# Fitting a nanobody to a putative metal transporter ATPase

The nanobody covers one face of a helix, the loop that follows it and the edge of a strand, and it reaches across to a second helix. This surface belongs to a putative metal transporter ATPase from Actinomycetes, possibly a single domain of it. All structures and outcomes here are computed, not measured.

Target sequence: MSCCSTNGTCSTTETATVDPAAVTTVFTVAGMTCGHCEQAVGKAVGALEGVRAVRVDVRNGLVSVDSAAGLDDSAVRAAVDEAGYELTGRA

Starting nanobody: QVQLVESGGALVQPGGSLRLSCAASGFIDGILAIRWYRQAPGKEREWVAGINSITGRISYEDSVKGRFTISRDDARNTVYLQMNSLKPEDTAVYYCAANAYDEEARIYATIYWGQGTQVTVSS

In silico complex, binder last:
Amino acid sequence: MSCCSTNGTCSTTETATVDPAAVTTVFTVAGMTCGHCEQAVGKAVGALEGVRAVRVDVRNGLVSVDSAAGLDDSAVRAAVDEAGYELTGRA
Amino acid sequence: QVQLVESGGALVQPGGSLRLSCAASGFIDGILAIRWYRQAPGKEREWVAGINSITGRISYEDSVKGRFTISRDDARNTVYLQMNSLKPEDTAVYYCAANAYDEEARIYATIYWGQGTQVTVSS
């Protein structure tokens, strides 16, 4: 049968679209207390494969990561650890 | 802004070798990583190899380990992919991609893509 007979599935093109909505994951990161912290964390996470954008909020200890697919938390944790900080969870 | 231009794609016989080039220009100081991807007809684009400029790590997808080597010429702002022992399954359009930051916007990891270069491995 055609995909049009399958409600919800035919109208869902997230995996096939040229411009899918980016998945945004917000992490909490401890130890970010200075301006150099933003660049260190932002660059380390931004260098990971599959990451489309990273924004860092030093004041609130937040790192926002956009990716095309769900981001592997272990890769982000490793990058944050190598930068000298601690990923404490998801916000 | 970063611009990437690939070159070096060709038709080669199985067992042959090619060296692909990815020349970077523009704001190259903001580059965080450069990676090669490939897309075969009817397949999804896949990561092949990369240099993480933050950690200095070079990594490869399992099927190309030992056959492909990524390297960098800082004087020419060019990344190379040396492909040896080529197989028909290596046939694809090869893309260079770079993660870079936008200092003014404080956005890290904006992705820039080249236009691709065709590699065909056939007898």

Numbering is sequential along each chain rather than by an antibody scheme. Residues are the nanobody's unless marked as the target's.

At the start, Leu32, Ala33 and Ile54 cover the first helix, while Arg35, Tyr37 and Trp47 surround target Glu49 in the loop. CDR3 runs along the strand, with Tyr108 spanning strand and helix. Arg57 and Arg106 form salt bridges with target Glu82 and Glu38, respectively. Each step edits the baseline, the best design so far.

## Step 1: Asn52→Asp + Asn99→Thr

Q: What happens with an acid in CDR2 and a branched side chain in CDR3?

A: The pair is predicted to be very harmful and is dropped. Asn52 grazes target Ala47, and Asn99 hydrogen-bonds to the backbone of target Gly46 and Leu48. The variant has no reliable pose; either the charge or the branching may fit poorly at the helix end.

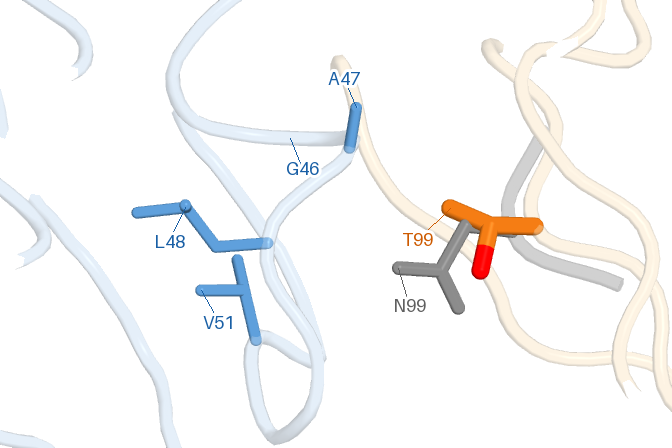
Asn99→Thr beside target Gly46, Ala47, Leu48 and Val51, with the old side chain gray, the new one orange and target residues blue. Only one of the repeated predictions is pictured each time, with dashes for its possible hydrogen bonds; some don't hold up in repeat predictions, and the text doesn't count them.

## Step 2: Arg35→Asn + Asn99→Ile

Q: What if a CDR1 arginine shortens and position 99 turns hydrophobic?

A: This scores far below the baseline, which stays. Arg35 hydrogen-bonds to the backbone of target Ala47 and lies against target Glu49. Asparagine may fall short of both, and isoleucine may crowd the loop, but no dependable pose confirms either idea.

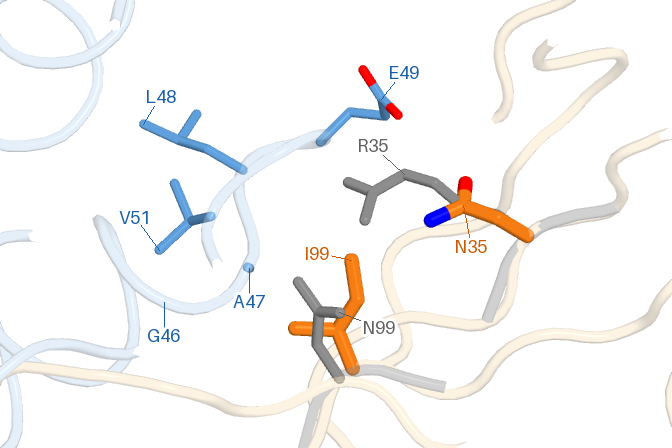
Arg35→Asn + Asn99→Ile laid onto the earlier pose, near target Gly46, Ala47, Leu48 and Glu49.

## Step 3: Ile54→Val + Thr55→Asn + Thr110→Val

Q: How do two modest CDR2 edits and one in CDR3 fare?

A: They are predicted to improve binding and are kept. Val54 retains isoleucine's contacts with target Lys43 and Ala47 and adds target Ala44, so the shorter side chain may sit more snugly on the helix. Positions 55 and 110 still only brush target Glu82 and Arg52. No edit can be credited alone.

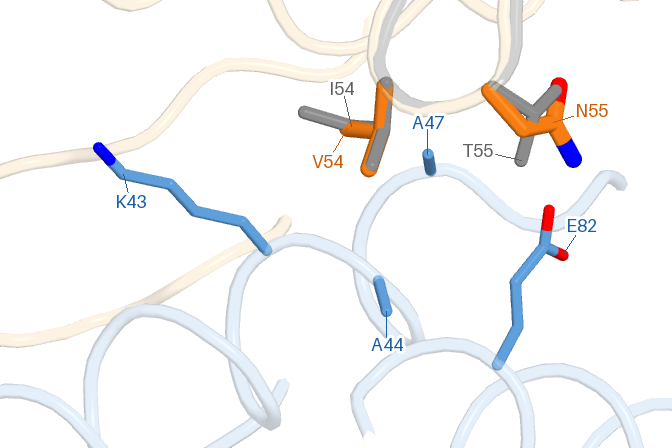
Ile54→Val + Thr55→Asn with target Lys43, Ala44, Ala47 and Glu82.

## Step 4: Ala109→Gly + Ile111→His

Q: What follows when CDR3 loses a methyl group and gains a polar ring?

A: The pair is predicted to be helpful and joins the baseline. Ala109 rests on target Gly46, Val51 and Ala53, and Ile111 on target Arg52; their replacements only skim that surface. Tyr101 also leaves target Lys43. These lighter contacts do not explain the gain, though glycine may let the backbone relax.

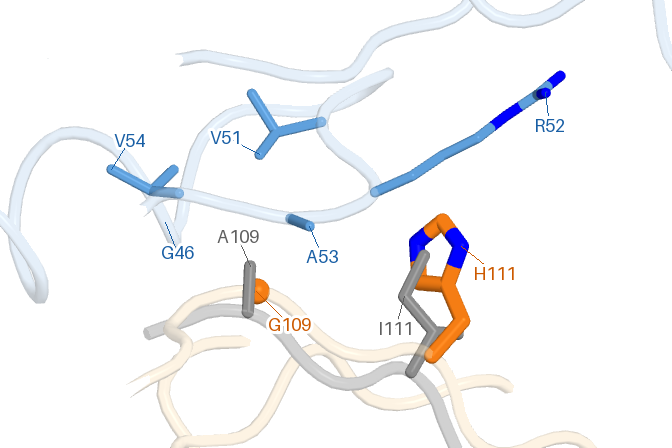
Ala109→Gly + Ile111→His with target Gly46, Val51, Arg52 and Ala53.

## Step 5: Asn99→Asp + Tyr108→Trp

Q: How does CDR3 take an acid and a larger ring?

A: The edits are predicted to destabilize the complex greatly and are discarded. Trp108 keeps tyrosine's backbone pairing with target Val54 and most of its helix packing, but loses a hydrogen bond to target Glu38. The pose shifts, Asp99 leaves the loop and Tyr37 loses its bond to target Glu49. Backbone carbonyls may repel the new acid.

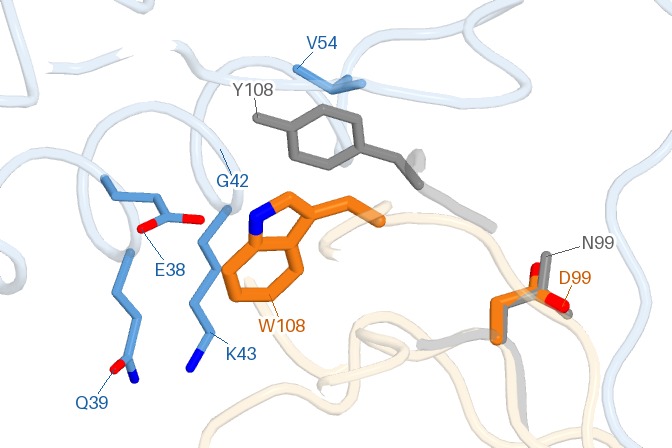
Asn99→Asp + Tyr108→Trp, with the old binder laid onto the new pose, near target Glu38, Gln39, Lys43 and Val54.

## Step 6: Ile107→Trp + His111→Trp

Q: What do two tryptophans do in CDR3?

A: They score far below the baseline and are left out. Ile107 lies on target Ala53 and Arg55, while His111 grazes target Val51 and Arg52. The variant cannot be placed with confidence, perhaps because the strand lacks room for so much bulk.

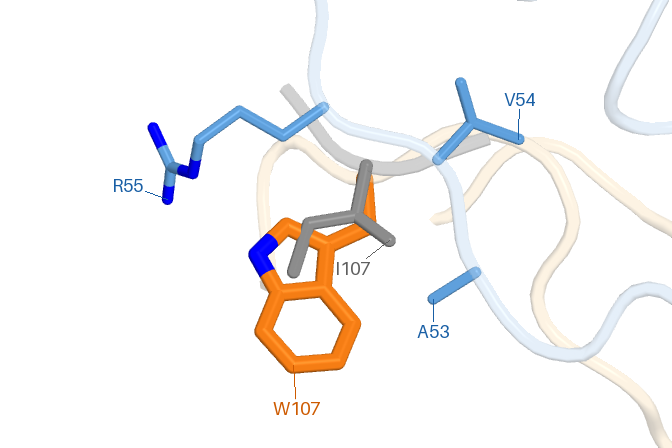
Ile107→Trp with target Ala53, Val54 and Arg55.

## Step 7: Asn55→Ser + Arg57→Ala

Q: What comes of trimming two CDR2 side chains?

A: This is predicted to be harmless but no improvement, so the baseline stands. Position 55 still brushes target Glu82, while Ala57 gives up the salt bridge to it. That bridge seems to contribute little, as is common when water competes for the charges.

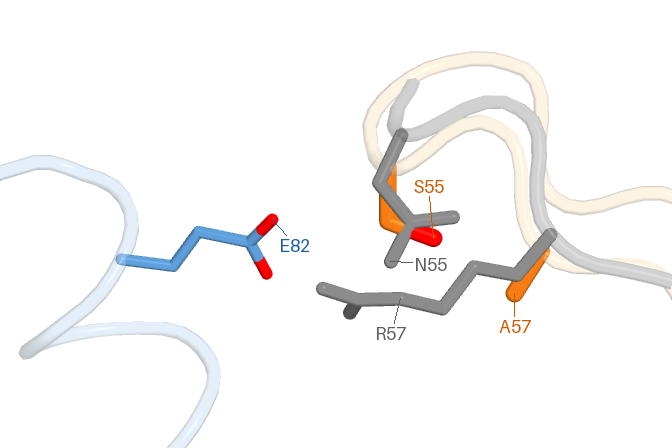
Asn55→Ser + Arg57→Ala with target Glu82.

## Step 8: Arg57→Lys + Tyr108→Ser

Q: Suppose CDR2 swaps one base for another while CDR3 loses a ring?

A: The pair is predicted to impair binding severely and is rejected. No trustworthy pose remains. Since Arg57's bridge appears dispensable, suspicion falls on serine, which cannot cover target Glu38, Gln39, Gly42 and Lys43 as tyrosine does.

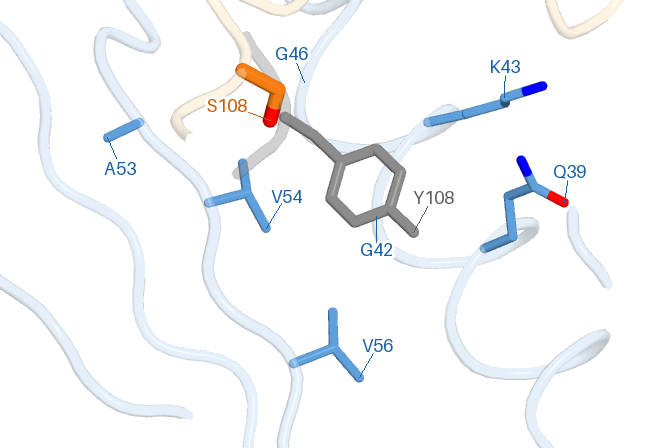
Tyr108→Ser with target Gln39, Gly42, Lys43 and Val54.

## Step 9: Arg106→Glu + Tyr108→Asn

Q: What about a charge reversal and a small amide in CDR3?

A: The variant scores far below the baseline and is set aside. Its pose is uncertain. Glu106 would put a like charge near target Glu38, arginine's former partner, and asparagine probably cannot replace the ring's broad packing.

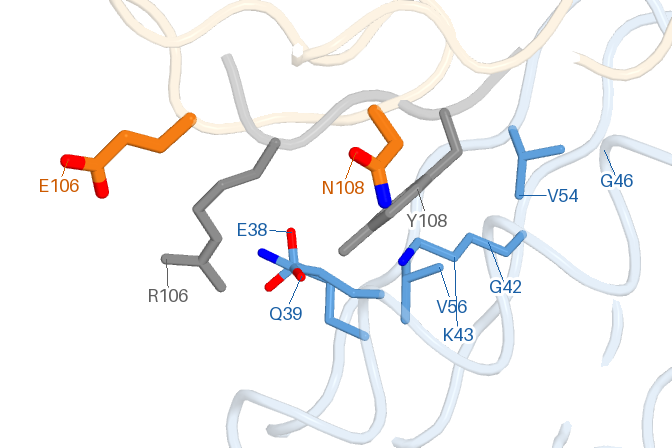
Arg106→Glu + Tyr108→Asn with target Glu38, Gly42, Lys43 and Val54.

## Step 10: Asn99→Phe + Tyr108→Gln

Q: What if CDR3 gains a ring at one position and loses one at another?

A: The exchange is predicted to be very harmful, and the baseline holds. Without a credible pose, the cause stays open. Phenylalanine may crowd the target backbone where Asn99 bonds, while flexible glutamine may cover target Gly42 poorly.

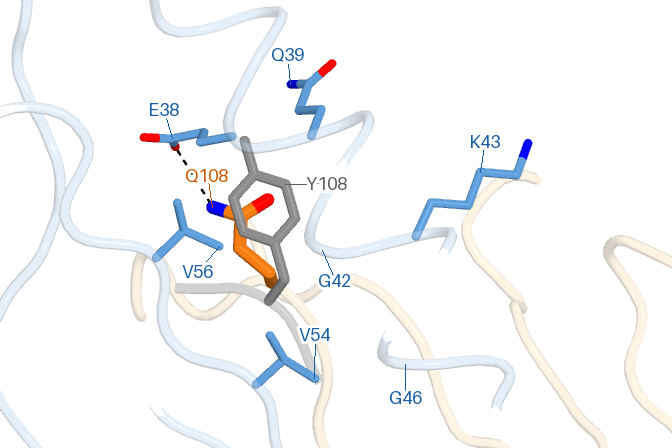
Tyr108→Gln with target Glu38, Gln39, Gly42 and Val54.

## Step 11: Gly30→Ser + Ile58→Leu

Q: How do small edits in CDR1 and CDR2 play out?

A: They are predicted to stabilize the complex and are carried forward. Neither position touches the target steadily, before or after. The pose shifts and Tyr101 regains target Lys43, which suggests an indirect effect through loop shape.

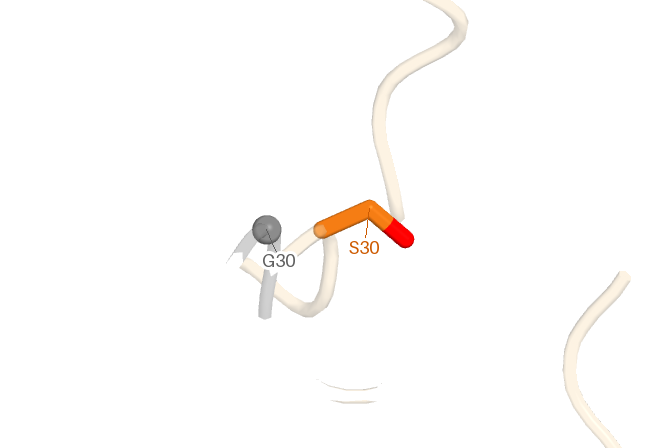
Gly30→Ser, with no target residue near enough to draw.

## Step 12: Arg106→Tyr + Tyr108→Asp

Q: What happens when CDR3's tyrosine moves two places back, leaving an acid behind?

A: This is predicted to impair binding greatly and is not kept. The variant finds no convincing pose. It removes both side chains that bond to target Glu38, and the new aspartate may repel that residue.

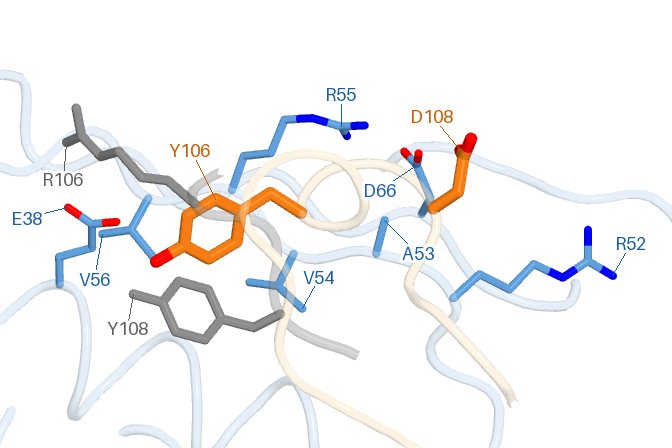
Arg106→Tyr + Tyr108→Asp laid onto the earlier pose, near target Glu38, Ala53, Val54 and Arg55.

## Step 13: Asn99→Arg + Val110→Thr

Q: How does CDR3 respond to a long base and a restored threonine?

A: The variant scores below the baseline and is dropped. Arg99 bonds to the backbone of target Gly46 and Val51 instead of target Gly46 and Leu48, and position 110 loses its faint touch on target Arg52. In the shifted pose, Asp29 gains a backbone hydrogen bond to target Lys43, but Ala33 and Arg35 lose their contacts around target Ala47 and Glu49. Arginine's length may push them away.

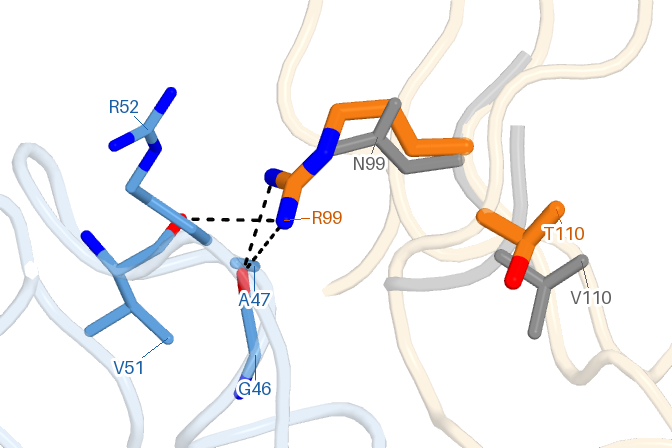
Asn99→Arg + Val110→Thr, with the old binder laid onto the new pose, near target Gly46, Ala47, Val51 and Arg52.

## Step 14: Asn99→Ala + Ala105→Arg

Q: And if position 99 shrinks while arginine enters elsewhere in CDR3?

A: The pair is predicted to improve binding, giving a new baseline. Ala99 gives up asparagine's hydrogen bonds and only grazes target Gly46, while position 105 still makes no lasting contact. The pose shifts and Tyr101 leaves target Lys43. Small size may matter more than bonding at 99, or the added positive charge may suit this acidic target.

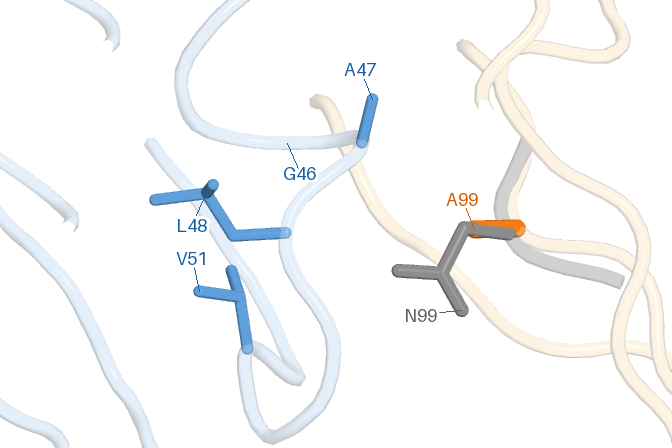
Asn99→Ala with target Gly46, Ala47, Leu48 and Val51.

## Step 15: Asn55→Gly + Val110→Pro

Q: What results from loosening CDR2 and stiffening CDR3?

A: The edits are predicted to destabilize the complex severely and are discarded. The old side chains merely brush target Glu82 and Arg52, so contacts do not explain why no reliable pose survives. Proline may distort the backbone beside the target strand, or glycine may unsettle CDR2.

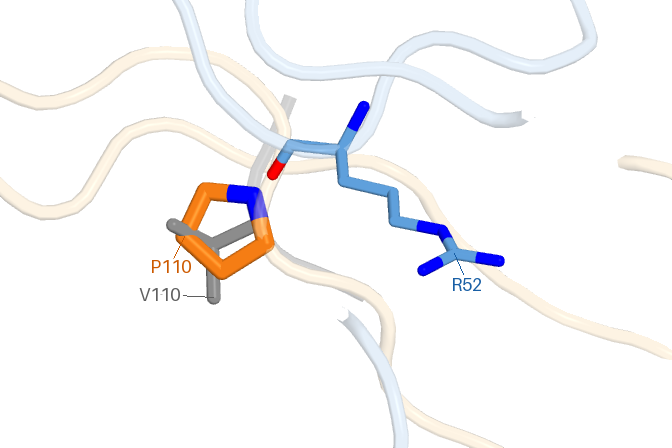
Val110→Pro with target Arg52.

## Step 16: Leu32→Thr + Asn52→Trp + His111→Phe

Q: What about a polar residue in CDR1, with hydrophobic rings in CDR2 and CDR3?

A: Together they score far below the baseline, which remains. No pose is dependable. Threonine may lose Leu32's packing against target Lys43, Gly46 and Ala47, and tryptophan may not fit where Asn52 skims target Ala47. His111 has only a slight contact with target Val51 to lose.

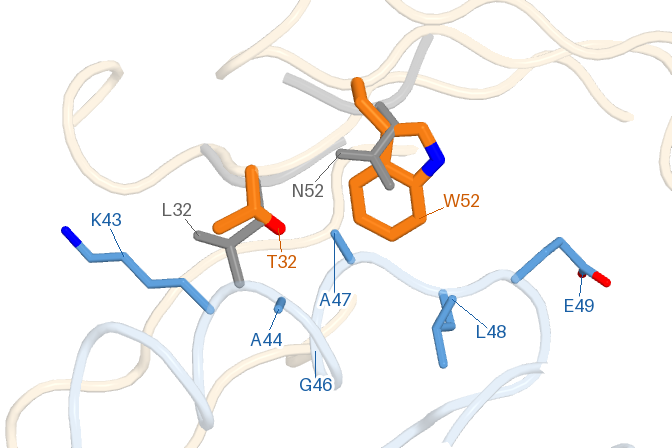
Leu32→Thr + Asn52→Trp laid onto the earlier pose, near target Lys43, Gly46, Ala47 and Glu49.

## Step 17: Val110→Ala + His111→Ile

Q: What if CDR3 trims its valine and takes back its original isoleucine?

A: The result scores about level with the baseline and is not adopted. Ala110 still grazes target Arg52, and Ile111 brushes target Ala16 and Thr17 as well as target Val51. Tyr108 loses its hydrogen bond to target Glu38 and its packing on target Val54, so those particular contacts may be dispensable.

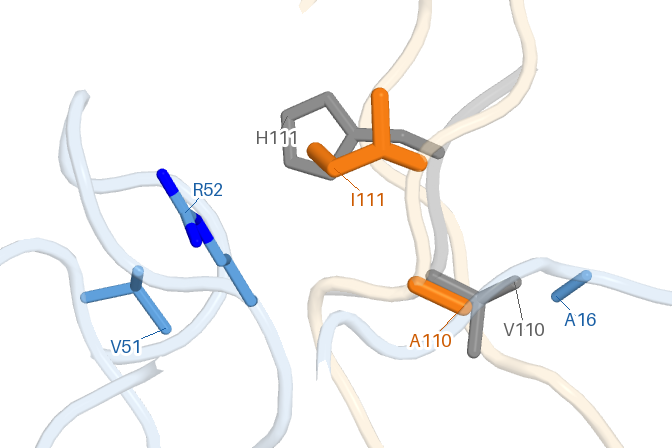
Val110→Ala + His111→Ile with target Ala16, Val51 and Arg52.

## Step 18: Ile107→Val + Tyr108→Arg

Q: How do a shorter branch and a positive charge fare side by side in CDR3?

A: They are predicted to be very harmful and are rejected. The pose is unresolved. Valine offers less surface to target Ala53 and Arg55, and arginine, although it might attract target Glu38, probably cannot lie across the helix as tyrosine does.

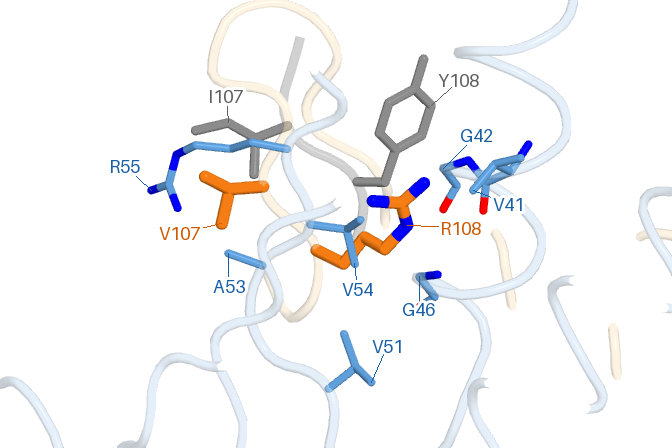
Ile107→Val + Tyr108→Arg laid onto the earlier pose, near target Gly42, Ala53, Val54 and Arg55.

## Step 19: Leu32→Arg + Asn52→Tyr + His111→Leu

Q: What follows from a base in CDR1, a ring in CDR2 and leucine in CDR3?

A: The trio is predicted to impair binding sharply, leaving the baseline unchanged. The variant has no clear pose. Arginine would bring a like charge to where Leu32 meets target Lys43, and tyrosine may crowd target Ala47. Position 111, at the rim by target Val51, seems a less likely cause.

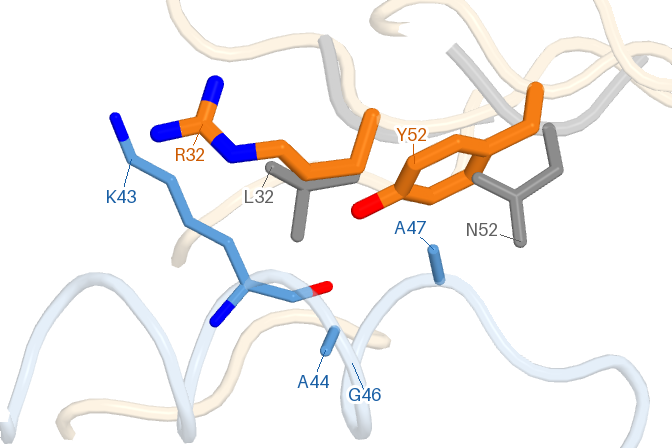
Leu32→Arg + Asn52→Tyr laid onto the earlier pose, near target Lys43, Ala44, Gly46 and Ala47.

## The final design and what the target wants

The best design comes from step 14 and scores far above the start, with a confidently predicted interface. It carries Gly30→Ser + Ile54→Val + Thr55→Asn + Ile58→Leu + Asn99→Ala + Ala105→Arg + Ala109→Gly + Thr110→Val + Ile111→His.

Final nanobody: QVQLVESGGALVQPGGSLRLSCAASGFIDSILAIRWYRQAPGKEREWVAGINSVNGRLSYEDSVKGRFTISRDDARNTVYLQMNSLKPEDTAVYYCAAAAYDEERRIYGVHYWGQGTQVTVSS

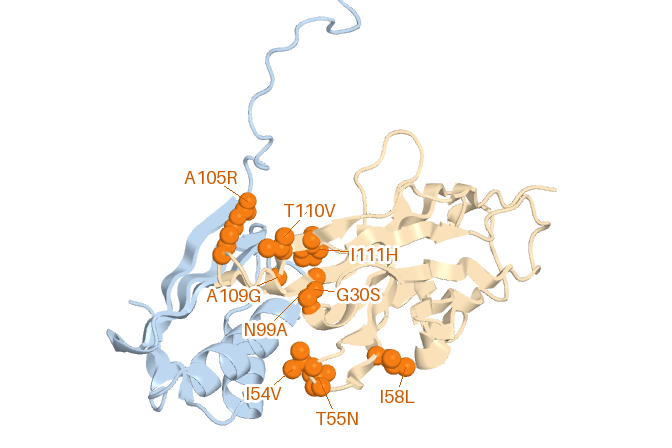
The final complex, with the target pale blue, the binder pale orange and side chains that differ from the start as orange spheres.

The predictions favor tyrosine at 108, lying over target Gly42, where the lack of a side chain leaves room for a ring, and pairing its backbone with target Val54. Every replacement scores far lower, though each comes with a second edit. Compact hydrophobic residues are favored nearby: Leu32, Ala33 and Val54 around target Ala47, and Ile107 on the strand. Arg35, Tyr37 and Trp47 supply hydrogen bonds and packing around target Glu49, although the two aromatics are never varied.

The favored combinations have small residues at 99 and 109. The rim is more forgiving, accepting valine or alanine at 110 and histidine or isoleucine at 111. Salt bridges look secondary: Arg57's can go without predicted cost, and Arg106's is not among the final contacts.

The predictions disfavor combinations that put bulky rings at 52 or 107, polar or charged residues at 32, branched, large or charged residues at 99, or proline at 110.